Biochemist: The target is a thioredoxin-like fold domain-containing protein from Brachyspira. The chosen site is largely greasy, with valine, isoleucine, leucine and tyrosine side chains on strands and a loop, and acidic and small polar residues at its edges. A binder must cover the grease without stranding polar groups. Our binder is a nanobody, with both chains numbered sequentially as shown.

Target: MFFNNNKKSQCNCGGSCQTSSEENARIKILGTGCNNCKKLEENTLKALKDMGINLTVGHVYDIEKIASYGVISTPSLVLDENVLSYGKVLNKDEIIELLKDKL
Starting nanobody: QVQLQESGGGLVQAGGSLRLSCVASGRVSSNFPIVWFRQAPGKERKFVAAIDGDMIVYAESVKGRFTISRDNAKNTVHLQMNSLKPEDTAVYYCHSITQENLRQYWGKGTQVTVSS

Folding the sequences together gives this model.
């Protein structure tokens, strides 16, 4: 019932909309929904696959919530509430380097 | 390293105005972001307003009353606070993050007290 009412779906630039992925994920993409946000998500998923890590990647679309991390430039990458990158699209190898000592 | 220092807080009557400043020193660029937060006693720190390059964002609770601006010549960001309400009473902090090392920097805060 609750996910079927007029509750907002956090769709951006043609990506999937899943509110649960935003709330509980250790790894999050901050972005209001553009192609660069999708690219960062894709690269993050590739990095996790190469590391053998099965974690979901969440999204934060709300600009006030994004700003609460201390950034408004997007896309940004977050792990455990810490900003690891902002305002740029990291490639897979850069993401592996950022995450390898922290997961 | 970056150091942030807020100033301009004080006691003001409801309906009054204050102008806060956040001065950044050290290794800063003209595009480096400043985010204002505020924290009332016993509450979580909350977003107020942000500026990053040409981008400006306000919390809904302050839109139309607060104006953020930047003076690049002095590496200073101002928060003009008009039509102040008792609910605006808080310690106001400026925050930044550097692109190079992604370190976060906080000022020490400046108290704003709005009396009815």
């Amino acid at each position: 019932m609750f996910f079927n009412n007029n509750k907002k779906s956090q769709c951006n630039c043609g990506g999937s909309c899943q509110t649960s992925s935003e709330e509980n994920a250790r790894i999050k993409i901050l972005g209001t929904g553009c192609n660069n946000c999708k690219k960062l998500e894709e690269n993050t998923l590739k990095a996790l696959k190469d590391m053998g890590i099965n974690l979901t990647v969440g999204h934060v679309y709300d600009i006030e919530k994004i700003a609460s991390y201390g950034v408004i430039s997007t896309p940004s990458l977050v792990l455990d509430e810490n900003v690891l990158s902002y305002g740029k699209v990291l490639n897979k190898d850069e993401i592996i380097e950022l995450l390898k000592d922290k997961l | 390293q970056v150091q942030l220092q807020e100033s301009g807080g004080g006691l003001v009557q409801a309906g009054g105005s204050l102008r806060l400043s956040c001065v950044a020193s050290g290794r800063v660029s003209s595009n480096f972001p400043i985010v204002w937060f505020r924290q009332a006693p016993g509450k979580e720190r909350k977003f107020v307003a942000a500026i990053d390059g040409d981008m400006i964002v306000y919390a809904e609770s302050v839109k139309g009353r607060f104006t953020i601006s930047r003076d690049n010549a002095k590496n200073t960001v101002h928060l003009q606070m008009n039509s102040l309400k008792p609910e605006d009473t808080a310690v106001y902090y400026c925050h930044s993050i550097t692109q190079e090392n992604l370190r976060q920097y906080w000022g020490k805060g400046t108290q704003v007290t709005v009396s009815s």

How does this first parent sit there?

Structural biologist: Everything here, poses and outcomes alike, is computed; nothing has been measured. In the model, the nanobody's Val35 and His95 pack on the target's Gly70, while its Ala50, Asp52, Met55 and Val57 surround the target's Ile72. Asp52 also hydrogen-bonds to the target's Ser73. From CDR3, Ile97, Gln99 and Leu102 cover the target's Val71, Val83, Leu84 and Tyr86. At the edge, the backbone of the nanobody's Glu60 hydrogen-bonds to the target's Glu64, despite their like charges.

Biochemist: Take two CDR2 mutations together: tyrosine in place of Asp52 and tyrosine in place of Val57. What happens?

Structural biologist: The modelled interaction gets much weaker, so the parent stays. Asp52 had packed on the target's Ile72 and bonded to Ser73, and Val57 had packed on the target's Ile63 and Ile72. No reliable pose replaces these contacts. Two bulky rings may be too large for this space, but the pair doesn't show which one matters more.

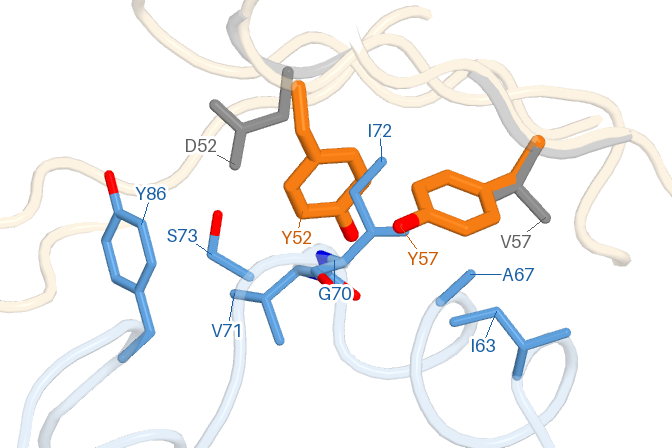
Tyrosine in place of Asp52 and Val57 (old side chains gray, new ones orange), laid onto the parent's pose near the target's Ile63, Ile72 and Ser73 (blue). Here and below, any dashes link polar atoms that lie close in one sampled model; the text follows the consensus of the predictions, so the two can differ.

Biochemist: And phenylalanine in place of Asp52, alone?

Structural biologist: It scores far below the parent, which is kept. Phe52 packs on the target's Gly70, Val71 and Ile72, but the hydrogen bond to Ser73 is gone. Nearby, the nanobody's Val35 and His95 lose Gly70. The likely problem is trading a charged, hydrogen-bonding side chain for one that can only offer grease.

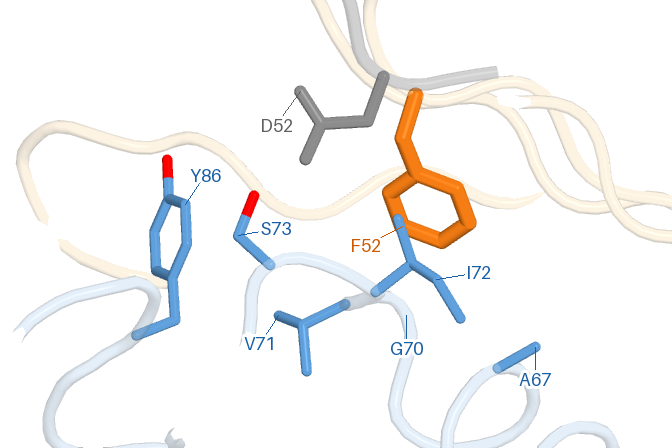
Phenylalanine in place of Asp52, with the target's Gly70, Val71, Ile72 and Ser73.

Biochemist: Next, threonine in place of Val28 in CDR1, with arginine in place of Gln99 in CDR3.

Structural biologist: Predicted binding is improved, and this design becomes the parent. Residue 28 has no steady target contact before or after. Gln99 had packed on the target's Tyr86 and hydrogen-bonded to it; Arg99 keeps only the packing. The contacts therefore don't explain the gain, and the two mutations can't be separated.

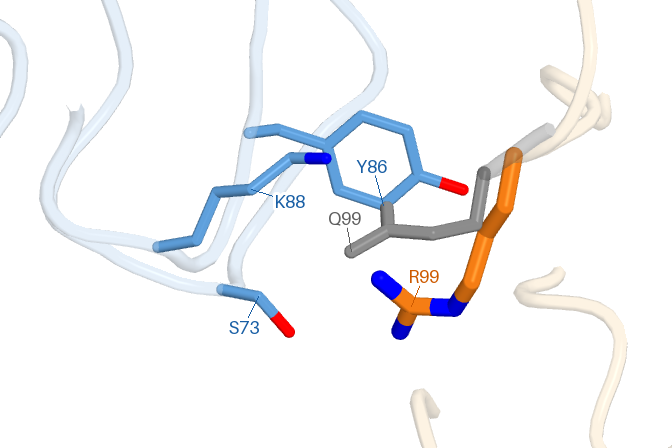
Arginine in place of Gln99, with the target's Ser73, Tyr86 and Lys88.

Biochemist: On that parent, try leucine in place of Met55 and tyrosine in place of Arg99.

Structural biologist: The pair scores below the parent and is dropped. Leu55 still packs on the target's Ile72 and Ser73, and Tyr99 still packs on Tyr86. However, the nanobody's Ile97 loses its backbone hydrogen bond to Tyr86, and both Ile97 and Leu102 stop packing there. Tyrosine also lacks arginine's positive charge, which may matter, though leucine could share the blame.

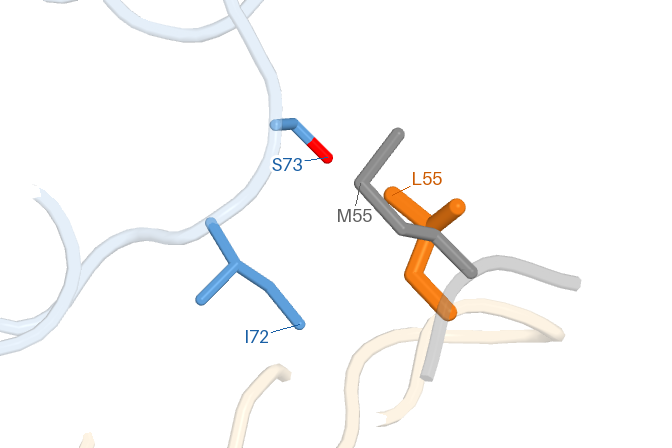
Leucine in place of Met55, with the target's Ile72 and Ser73.

Biochemist: What about leucine in place of Pro33, in CDR1?

Structural biologist: The modelled interaction gets stronger, and Leu33 is carried forward. Pro33 packed on the target's Tyr86 alone; Leu33 reaches both Val71 and Tyr86. His95 loses its packing on Gly70. As the only mutation here, leucine earns the credit, probably because its larger greasy side chain covers more of a greasy patch.

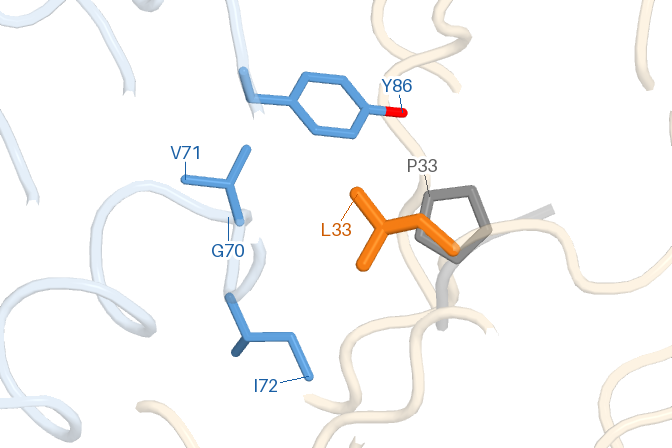
Leucine in place of Pro33, with the target's Val71, Ile72 and Tyr86.

Biochemist: Now glutamine in place of His95, at the start of CDR3.

Structural biologist: Predicted binding is sharply reduced, and the parent stands. Residue 95 makes only marginal contact with the target's Gly70 either way. The nanobody's Gln104 gains a hydrogen bond to the backbone of the target's Tyr69, but Ile97 loses its backbone bond to Tyr86 and Met55 lets go of Ser73. Those losses may contribute, yet they hardly account for so large a drop.

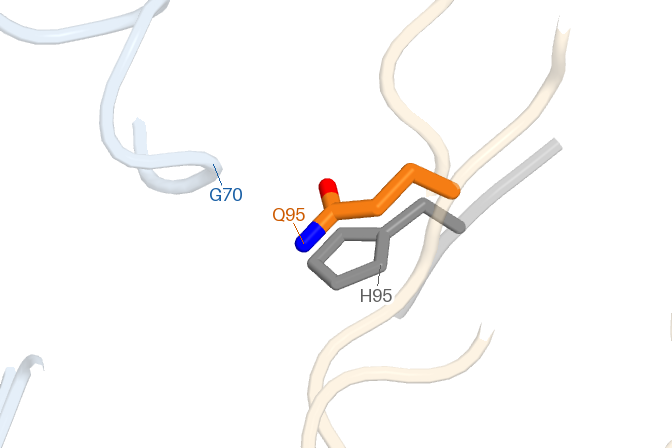
Glutamine in place of His95, with the target's Gly70.

Biochemist: Consider proline in place of Phe32 in CDR1 together with leucine in place of Val57 in CDR2.

Structural biologist: This one scores below the parent, so neither mutation is kept. Residue 32 has no steady target contact in either design, and Leu57 packs on the target's Ile63 and Ile72 just as Val57 did. The visible loss is Ile97's backbone hydrogen bond to Tyr86. Which mutation causes it is unclear.

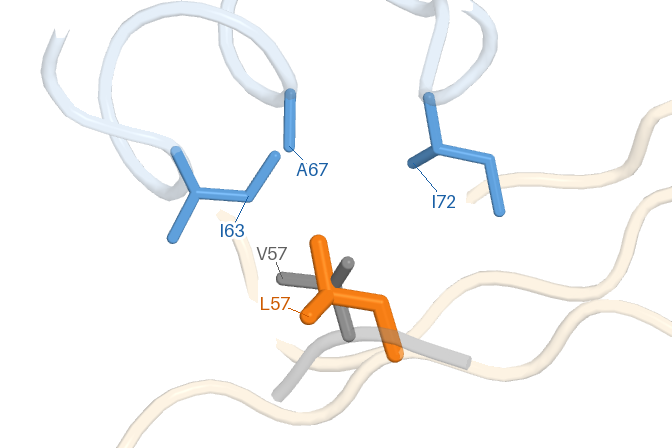
Leucine in place of Val57, with the target's Ile63, Ala67 and Ile72.

Biochemist: Asparagine in place of Asp52 is a much smaller change in shape. How does it fare?

Structural biologist: Much worse than the parent, which remains. Asn52 still packs on the target's Ile72 and still hydrogen-bonds to Ser73. What disappears is the negative charge, so the charge itself may matter here, although no contact shows what it would pair with. Leu33 also shifts its packing from Tyr86 to Ile72.

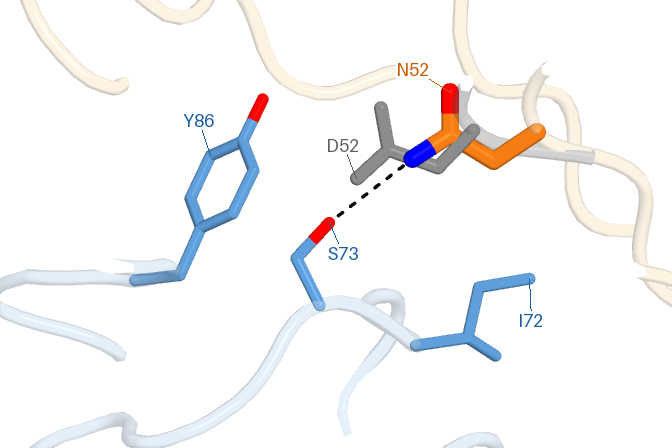
Asparagine in place of Asp52, with the target's Ile72, Ser73 and Tyr86.

Biochemist: Then phenylalanine in place of Asp52 again, now with valine in place of Tyr58.

Structural biologist: Predicted binding falls a long way, and the parent is unchanged. Tyr58 had only a marginal contact with the target's Glu64, while Asp52 held Ile72 and Ser73. The new pose is too uncertain to read. Losing the aspartate's charge again fits the result, but the share due to valine is unknown.

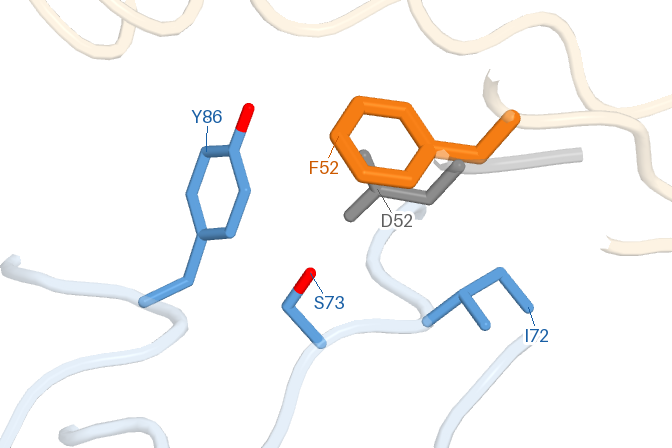
Phenylalanine in place of Asp52, with the target's Ile72, Ser73 and Tyr86.

Biochemist: How about two larger aromatics, tryptophan in place of Leu33 and tyrosine in place of Ala50?

Structural biologist: The modelled interaction is far weaker, and both are set aside. In the parent, Leu33 packs on the target's Val71 and Tyr86, and the small Ala50 packs on Ile72. With both enlarged, the model gives no trustworthy pose. Excess bulk is a reasonable suspicion, but the pair can't say at which position.

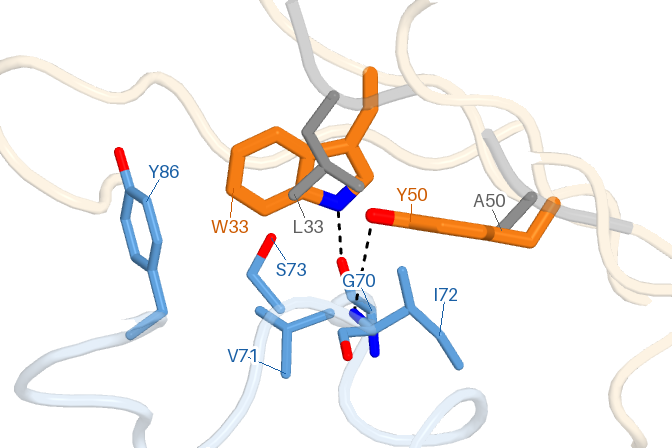
Tryptophan in place of Leu33 and tyrosine in place of Ala50, with the target's Val71, Ile72 and Tyr86.

Biochemist: In CDR3, serine in place of Thr98 and alanine in place of Leu102.

Structural biologist: The pair scores above the parent and replaces it. Residue 98 stays at the fringe of the target's Tyr86. Leu102 had packed on Leu84 and Tyr86, whereas Ala102 touches only Leu84. Met55 also loses Ser73. Fewer contacts accompany a better prediction, so the contact list doesn't explain it, and the credit remains shared.

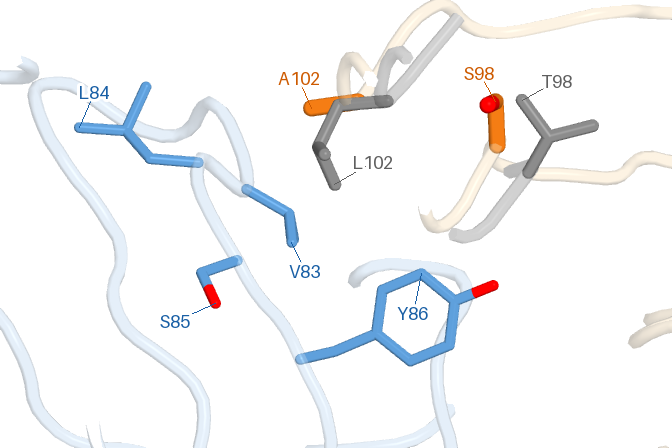
Alanine in place of Leu102 and serine in place of Thr98, with the target's Leu84 and Tyr86.

Biochemist: From this parent, leucine in place of Ile97 and leucine in place of Ala102.

Structural biologist: Predicted binding is strongly reduced, so Ile97 and Ala102 stay. Leu97 keeps the target's Val83 and Tyr86, including the backbone hydrogen bond to Tyr86, but loses Gly70. Leu102 regains Tyr86 beside Leu84. Even so, the extra packing doesn't help. Leucine's different shape may suit position 97 poorly, though the mutations weren't separated.

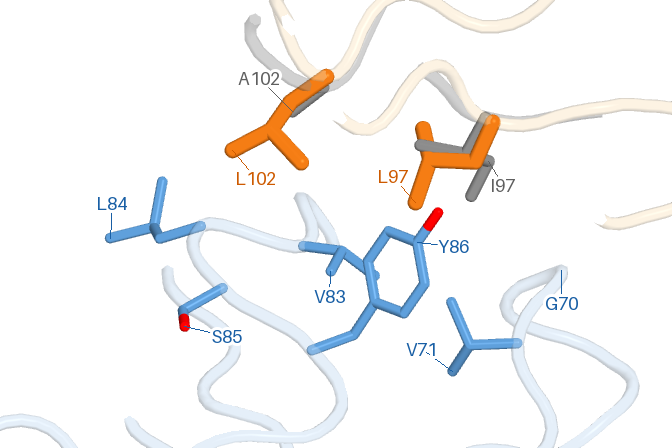
Leucine in place of Ile97 and Ala102, with the old binder laid onto the new pose near the target's Gly70, Val83, Leu84 and Tyr86.

Biochemist: Next come phenylalanine in place of Val35 and phenylalanine in place of Asp52.

Structural biologist: It scores far below the parent, which carries on. Val35 packs on the target's Gly70, and Asp52 serves Ile72 and Ser73; with two phenylalanines, no dependable pose emerges. The lost aspartate charge is a likely factor, while the effect of Phe35 is hidden behind it.

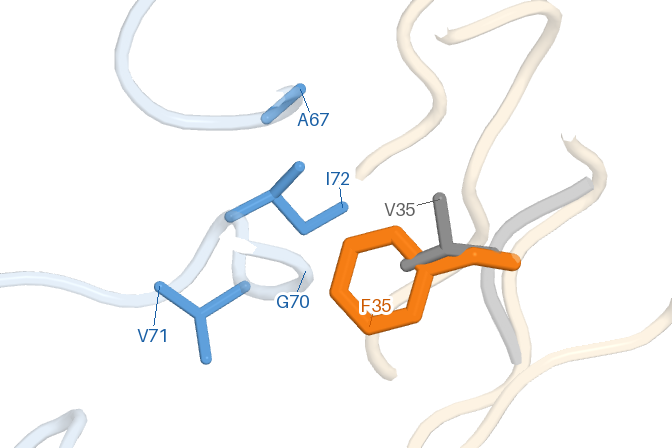
Phenylalanine in place of Val35, laid onto the parent's pose near the target's Gly70, Val71 and Ile72.

Biochemist: And arginine in place of Val35, by itself?

Structural biologist: The modelled interaction weakens drastically, so valine remains. Val35 packs on the target's Gly70, and the arginine version yields no pose worth interpreting. Here the mutation stands alone: a long, charged side chain probably fits badly where a compact greasy one sat.

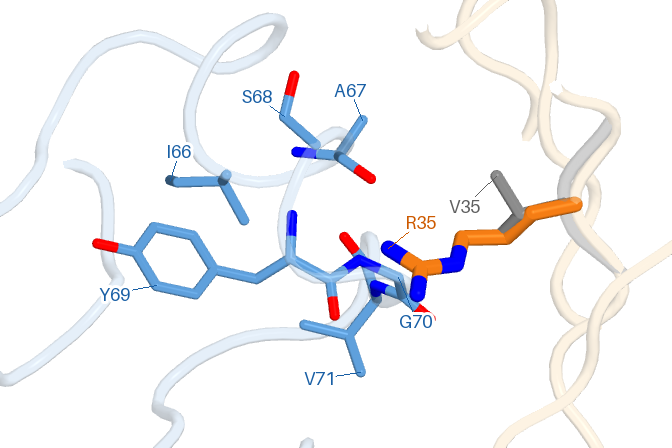
Arginine in place of Val35, laid onto the parent's pose near the target's Ser68, Tyr69 and Gly70.

Biochemist: Try leucine in place of Val57 with leucine in place of Ala102.

Structural biologist: Predicted binding is reduced, and the parent holds. Leu57 repeats valine's packing on the target's Ile63 and Ile72, and Leu102 adds Tyr86 to Leu84. The nanobody's framework Phe37 loses Gly70. Added greasy bulk again brings no predicted benefit, but the pair doesn't reveal which leucine costs more.

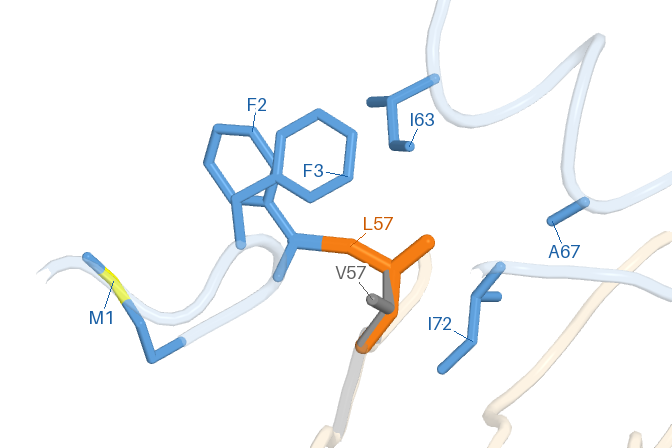
Leucine in place of Val57, with the old binder laid onto the new pose near the target's Ile63, Ala67 and Ile72.

Biochemist: What follows from leucine in place of Asp52 plus glycine in place of Ala102?

Structural biologist: A far lower score than the parent, which is retained. Asp52's contacts with the target's Ile72 and Ser73, and Ala102's with Leu84, have no reliable successors. Leucine can neither carry the charge nor hydrogen-bond through its side chain, a plausible cause; glycine's part can't be judged.

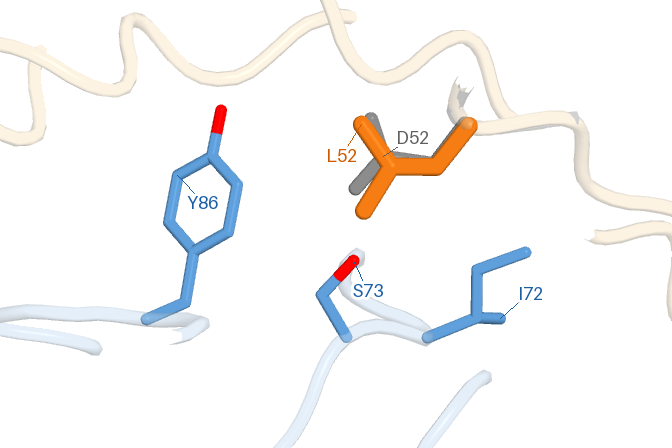
Leucine in place of Asp52, laid onto the parent's pose near the target's Ile72, Ser73 and Tyr86.

Biochemist: Serine in place of Arg99, alone?

Structural biologist: The modelled interaction gets weaker, and arginine stays. In this parent, Arg99 packs on the target's Tyr86 and its side chain hydrogen-bonds to that residue's backbone. Ser99 still packs there, but its hydrogen bond comes from its own backbone and goes to the target's Lys88. Serine is probably too short to replace arginine's reach.

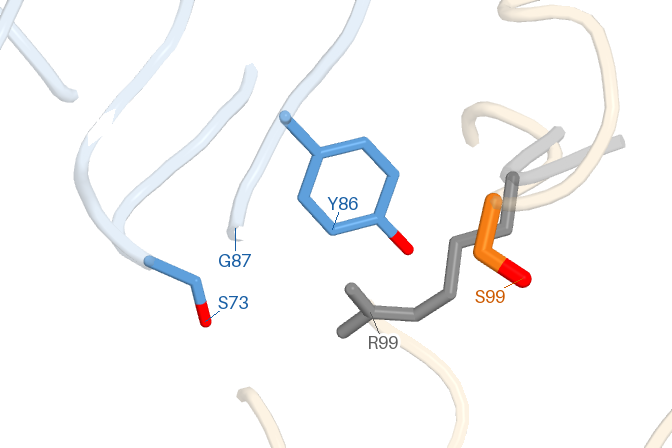
Serine in place of Arg99, with the target's Ser73, Tyr86 and Gly87.

Biochemist: Then threonine in place of Asp52 with tyrosine in place of Arg99.

Structural biologist: Predicted binding drops heavily, leaving the parent in place. Both altered residues had hydrogen bonds, Asp52 to the target's Ser73 and Arg99 to the backbone of Tyr86, and the new pose is unreliable. Two charged side chains vanish at once, which may be why, but their effects are merged.

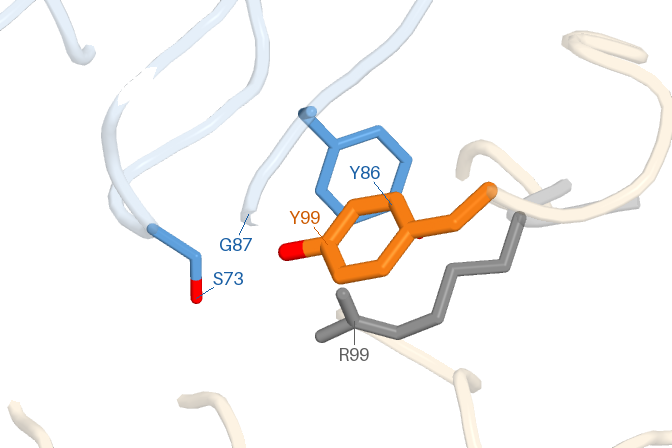
Tyrosine in place of Arg99, laid onto the parent's pose near the target's Ser73, Tyr86 and Gly87.

Biochemist: And glutamine in place of Asp52 with tyrosine in place of Val57?

Structural biologist: Far below the parent once more, so neither is adopted. The contacts with the target's Ile63, Ile72 and Ser73 have no dependable replacement. Glutamine is polar but uncharged, which fits the idea that residue 52 needs its negative charge; Tyr57 may add to the harm.

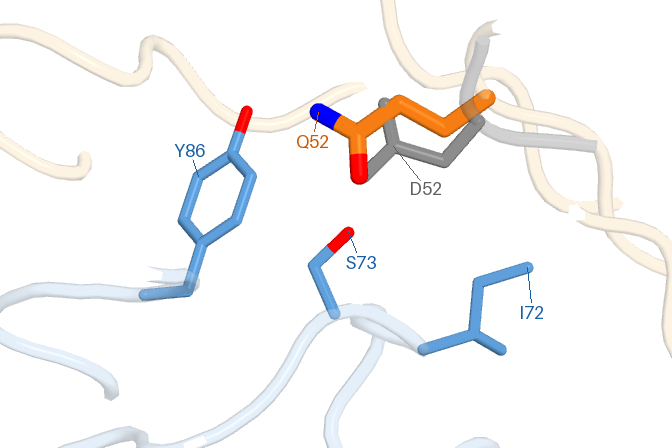
Glutamine in place of Asp52, laid onto the parent's pose near the target's Ile72, Ser73 and Tyr86.

Biochemist: Which design stands as the overall best?

Structural biologist: The parent with Thr28, Leu33, Ser98, Arg99 and Ala102. Its predicted binding is far better than that of the starting nanobody, and its modelled interface is confident.

Best design: QVQLQESGGGLVQAGGSLRLSCVASGRTSSNFLIVWFRQAPGKERKFVAAIDGDMIVYAESVKGRFTISRDNAKNTVHLQMNSLKPEDTAVYYCHSISRENARQYWGKGTQVTVSS

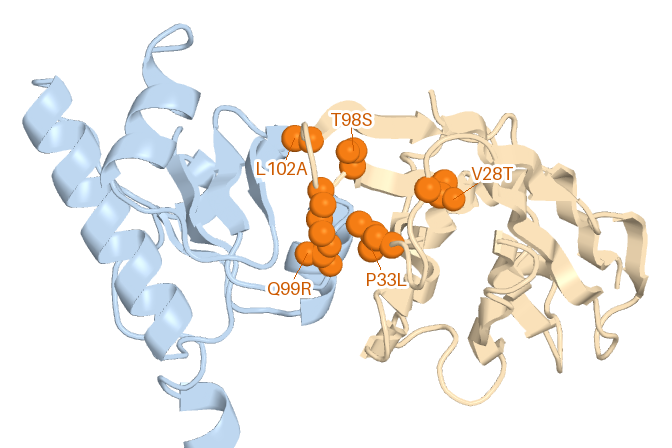
The whole complex, target pale blue and nanobody pale orange, with the side chains that differ from the start as orange spheres.

Biochemist: So what does this target want from a binder?

Structural biologist: The predictions favor an aspartate at position 52, beside the target's Ile72 and Ser73. Every replacement fares far worse, including asparagine, which keeps the same contacts, so avoid neutral substitutes. Around it, they favor compact greasy side chains: Val35 against Gly70, where arginine fails alone, and probably Ala50 and Val57 near Ile72, though larger residues there were only tried in pairs.

Biochemist: And on the side facing Tyr86?

Structural biologist: Leucine at 33 is favored over proline, covering the target's Val71 and Tyr86. Arginine at 99 is favored over serine, and probably over tyrosine, for packing on Tyr86 and bonding to its backbone. Ile97 looks worth keeping for Gly70, Val83 and Tyr86, and small Ala102 seems to suit Leu84, but both rest on paired mutations. His95 is best left alone, for reasons the contacts don't show. Above all, avoid adding bulk merely to gain contacts: in these predictions, more packing often comes with weaker binding.